Minibinder substitutions against the GAR domain of human GAS2-like protein 1

The binder covered a surface of the GAR domain of human GAS2-like protein 1 made of beta strands, their adjoining loops and the edge of a helix. This surface mixed aromatic and aliphatic side chains with several arginines and a glycine-rich loop.

Target sequence: SDLRNLDELVREILGRCTCPDQFPMIKVSEGKYRVGDSSLLIFVRVLRSHVMVRVGGGWDTLEHYLDKHDPCR

Starting minibinder, 84 residues: MPLYLVKYLDGGEWKEVRAYIREMRLEEDYTLKNVYDENGEFVAAILFDKNGRAFDMIINDEKAGEYVVYYYEDLKGVSIIRIQ

All structures and binding effects came from a computer model of the interface, and none was measured. Each mutant was built on the running best, initially the starting design, and compared with it. Substitutions always refer to the binder.

Mutant 1. F42Y+D56I changed a loop phenylalanine that lay against target R54, G57, G58 and W59, and a strand 5 aspartate that touched target L47 and formed a salt bridge with target R48. The predicted effect was neutral, and neither substitution was kept. The model could not place this mutant reliably, so the fate of those contacts was unknown.

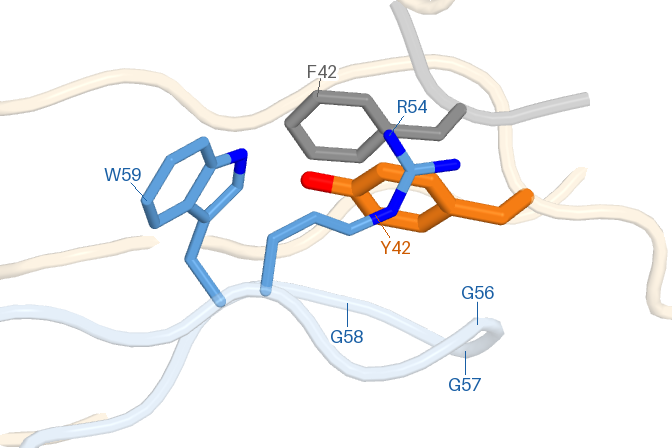
F42Y near target R54, G57, G58 and W59, with the old side chain in gray, the new one in orange and target residues in blue. These views use one predicted model apiece and draw its polar contacts as dashes; the text counts only contacts that most of the models share.

Mutant 2. Y36R replaced a strand 3 tyrosine that rested on target G57. Predicted binding was about the same, and the running best stood. The arginine hydrogen-bonded to the backbone of target G57, but binder F42 lost contact with target R54 and G58. These and other gains and losses may have cancelled out.

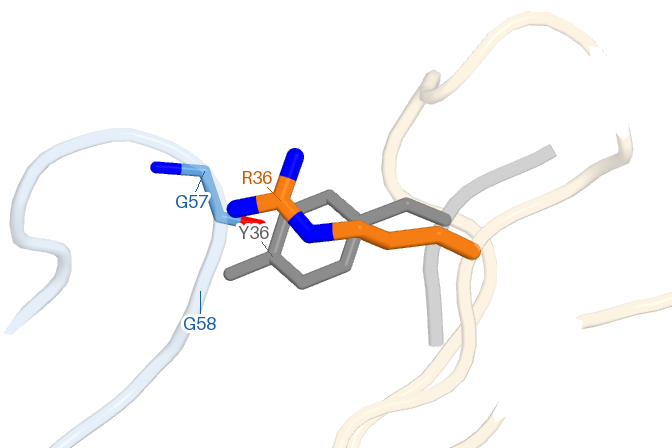
Y36R beside target G57 and G58.

Mutant 3. F42Q put a polar amide in place of the ring lying on target R54 and the G57 to W59 stretch. It was expected neither to help nor to hurt, and was not kept. No dependable pose emerged, though the result suggested that the ring was not essential in the starting design.

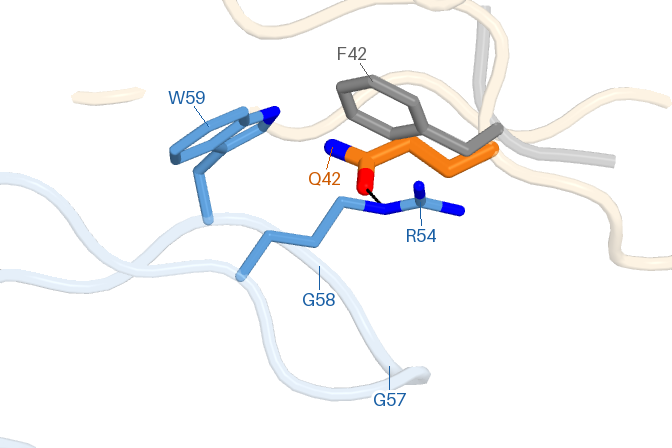
F42Q with target R54, G57, G58 and W59.

Mutant 4. Y36L+D56W+I58V altered the tyrosine on target G57, the aspartate paired with target R48, and a strand 5 isoleucine touching target L47 and W59. The mutant was expected to bind about as well as the running best, which stayed. Its placement was uncertain, leaving no contacts to explain the result.

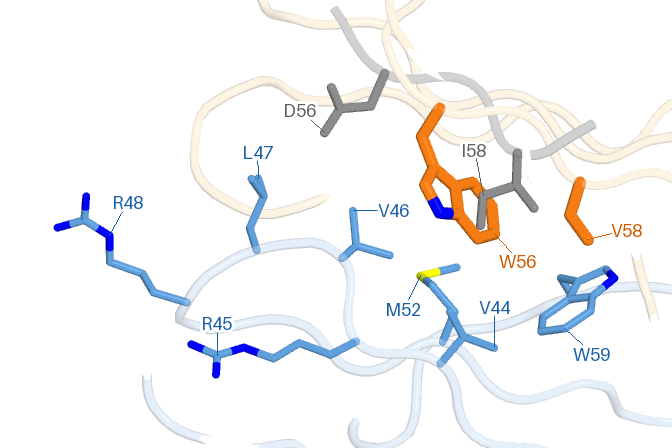
D56W+I58V near target L47, R48, M52 and W59.

Mutant 5. L32I+V68D changed a strand 3 leucine seated on target M52 and W59, and a strand 6 valine that only grazed target R45. The pair was predicted to impair binding and was dropped. There was no reliable pose to inspect. Altered branching near target W59 or a charge replacing a strand-favoring valine could have been responsible.

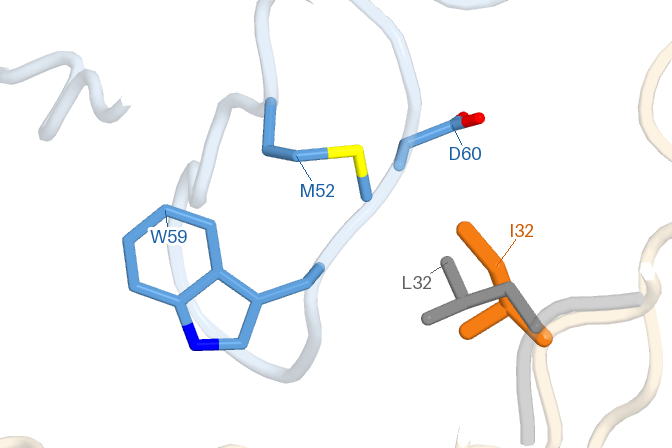
L32I with target M52, W59 and D60.

Mutant 6. L32M+L47W replaced the same strand 3 leucine along with binder L47, which reached from strand 4 to target L47 and R48. Predicted binding was essentially unchanged, so the pair was set aside. The model did not settle on a binding arrangement.

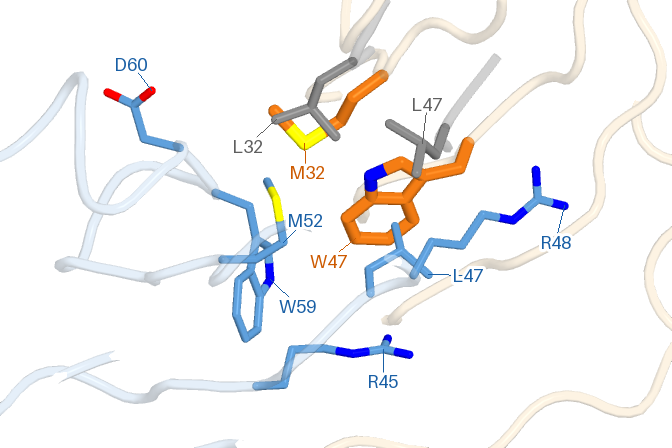
L32M+L47W near target L47, R48, M52 and W59.

Mutant 7. L32M alone exchanged the leucine on target M52 and W59 for a longer, more flexible side chain. The predicted effect was neutral, and the starting design remained the running best. Methionine kept both contacts and reached target D60, while binder L26 lost target H50. The extra reach apparently brought no net benefit.

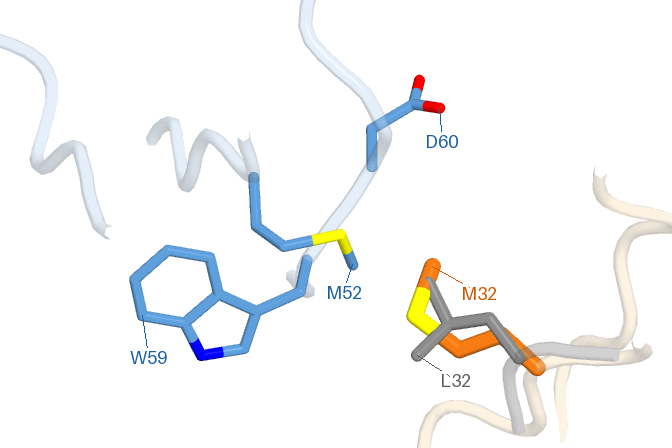
L32M beside target M52, W59 and D60.

Mutant 8. F55V shrank a strand 5 phenylalanine that leaned on target R48. The mutant was expected to be a much stronger binder and became the running best. Valine still touched target R48, and binder D56 gained a hydrogen bond to that residue's backbone. On strand 6, binder Y67 met target F43, and binder E66 traded its salt bridge with target R54 for one with target R45. A small, beta-branched residue suits a strand, and removing the bulky ring probably let the sheet sit better against the target.

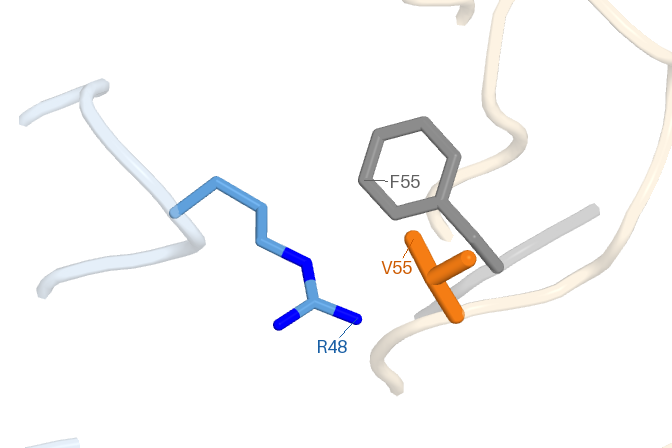
F55V next to target R48.

Mutant 9. D56E+N60W+E66D involved strands 5 and 6. Binder D56 had touched target L47 and held target R48 by a salt bridge and a hydrogen bond to its backbone. Binder N60 had no steady partner, and binder E66 had paired with target K32 and R45. The predicted effect was positive, and all three were carried forward. Binder E56 kept the hydrogen bond without the salt bridge, D66 paired only with target R45, and W60 lay against target F43. Binder Y30 also gained a hydrogen bond to target R48. The added aromatic contact was a plausible cause, but no substitution was tested alone.

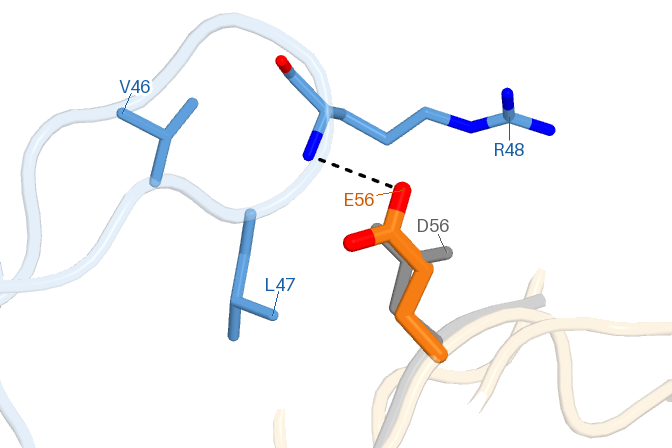
D56E with target V46, L47 and R48.

Mutant 10. E16T+V69I changed a strand 2 glutamate with no lasting target contact and a strand 6 valine touching target R45. Binding was predicted to stay about level, and the pair was not adopted. Binder T16 remained off the interface, while I69 reached target L47 as well as R45. Contacts lost elsewhere, between binder F42 and target R54 and between binder L47 and target R48, may have offset this.

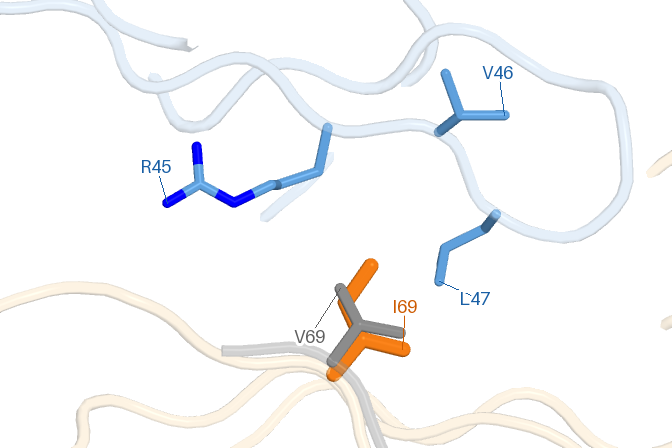
V69I near target R45, V46 and L47.

Mutant 11. Y30Q+A45S+Y67Q affected strands 3, 4 and 6. Binder Y30 had hydrogen-bonded to target R48, and binder A45 had touched target W59. Binder Y67 had nestled against target F43, R54 and W59, hydrogen-bonding to R54 and, through its own backbone, to target R45. The combination was predicted to impair binding severely and was discarded. Binder Q30 only brushed the target, S45 still met target W59, and Q67 retained W59 alone. The salt bridge from binder D66 to target R45 also vanished. Glutamine probably could not replace the broad tyrosine rings, although the separate contributions were unresolved.

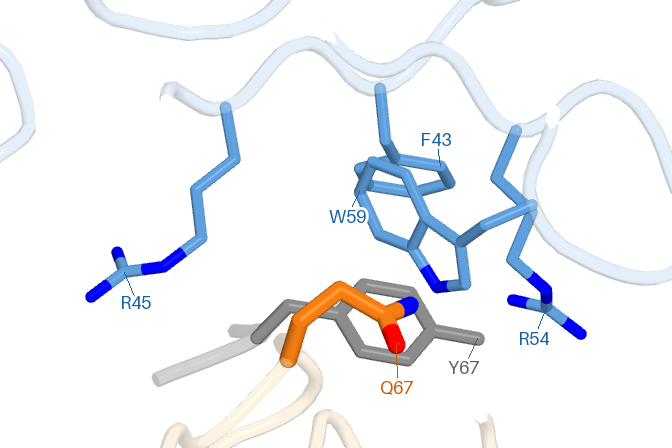
Y67Q among target F43, R45, R54 and W59.

Mutant 12. F42E+L47Y replaced the loop ring on target R54, G58 and W59 and the strand 4 leucine on target R48. A weaker binder was expected, so the running best stayed. Binder E42 formed a salt bridge with target R54, and Y47 touched target L47 and R48. However, binder positions 32 and 42 both lost target W59. An exposed charge pair may have been poor compensation for that packing, though the bulkier tyrosine could also have contributed.

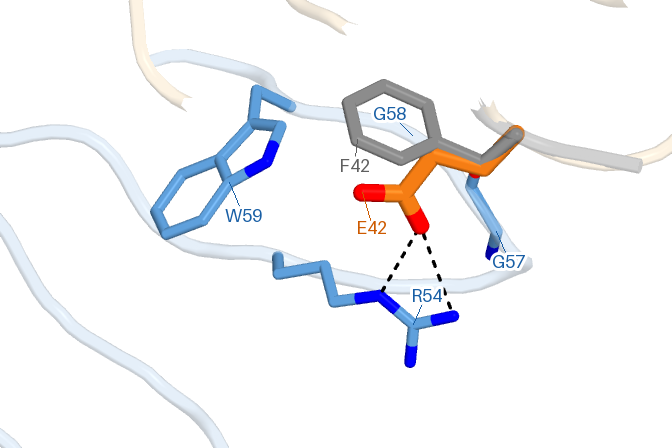
F42E with target R54, G57, G58 and W59.

Mutant 13. E27S+V69I changed a strand 2 glutamate resting on target H50 and the valine on target R45. The pair was predicted to improve binding, and this mutant became the running best. Binder S27 hardly reached target H50, while I69 added target L47. Target R48 regained its contact with binder V55 and formed a salt bridge with binder E56. Since V69I had been neutral alongside E16T, the gain may have come from the serine or from the combination.

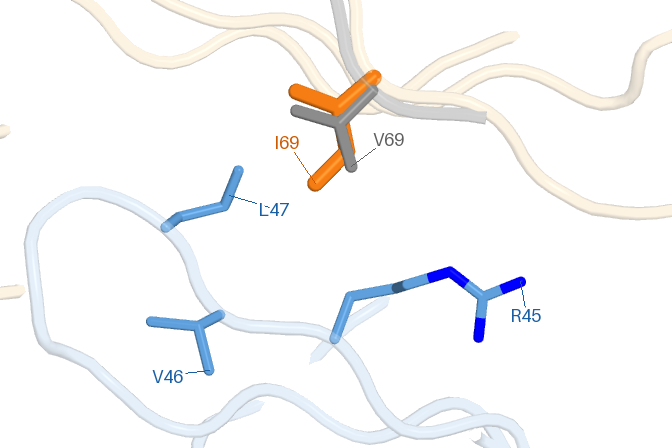
V69I beside target R45, V46 and L47.

Mutant 14. L32T+A45I+D66P changed two binder residues lying on target W59 and the aspartate paired with target R45. The predicted effect was strongly negative, and none was kept. No trustworthy pose was obtained. Proline removed the charge and could have distorted strand 6, while threonine and isoleucine may have fitted poorly around target W59.

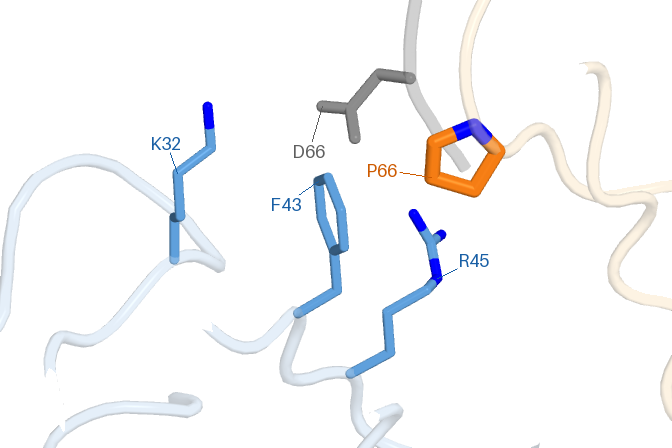
D66P near target K32, F43 and R45.

The overall best was mutant 13, which carried E27S+F55V+D56E+N60W+E66D+V69I. Its interface was modelled with confidence, and it was expected to be a much stronger binder than the start.

Final sequence: MPLYLVKYLDGGEWKEVRAYIREMRLSEDYTLKNVYDENGEFVAAILFDKNGRAVEMIIWDEKAGDYVIYYYEDLKGVSIIRIQ

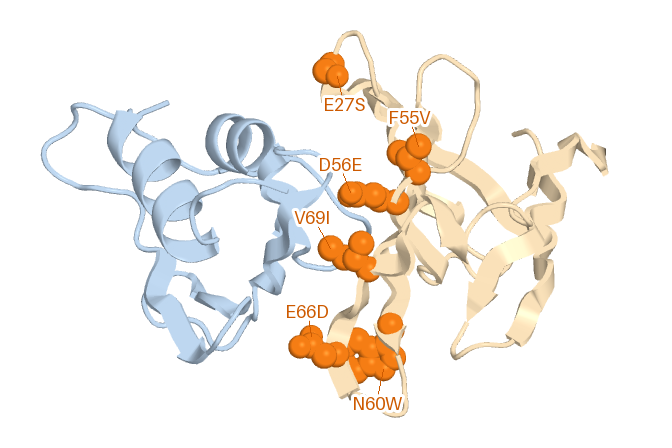
The final complex, with the target in pale blue, the binder in pale orange and side chains that differ from the start as orange spheres.

The predictions favored a binder sheet that covered the target's hydrophobic residues and met the neighboring arginines with polar groups. Binder L32, F42, A45, I58 and Y67 surrounded target W59. Aromatic side chains at binder positions 60 and 67 covered target F43, and aliphatic ones at 58 and 69 covered target L47. Acids at binder positions 56 and 66 paired with target R48 and R45, respectively, while binder Y30, N34 and Y36 supplied hydrogen bonds. The clearest single preference was for compact valine over phenylalanine at binder position 55, and serine at 27 was favored together with isoleucine at 69.

The evidence on what to avoid came only from combined substitutions. The predictions disfavored sets that removed the binder's tyrosines at 30 and 67, put proline or an extra charge in strand 6 alongside beta-branched residues near target W59, or placed glutamate at 42 with tyrosine at 47.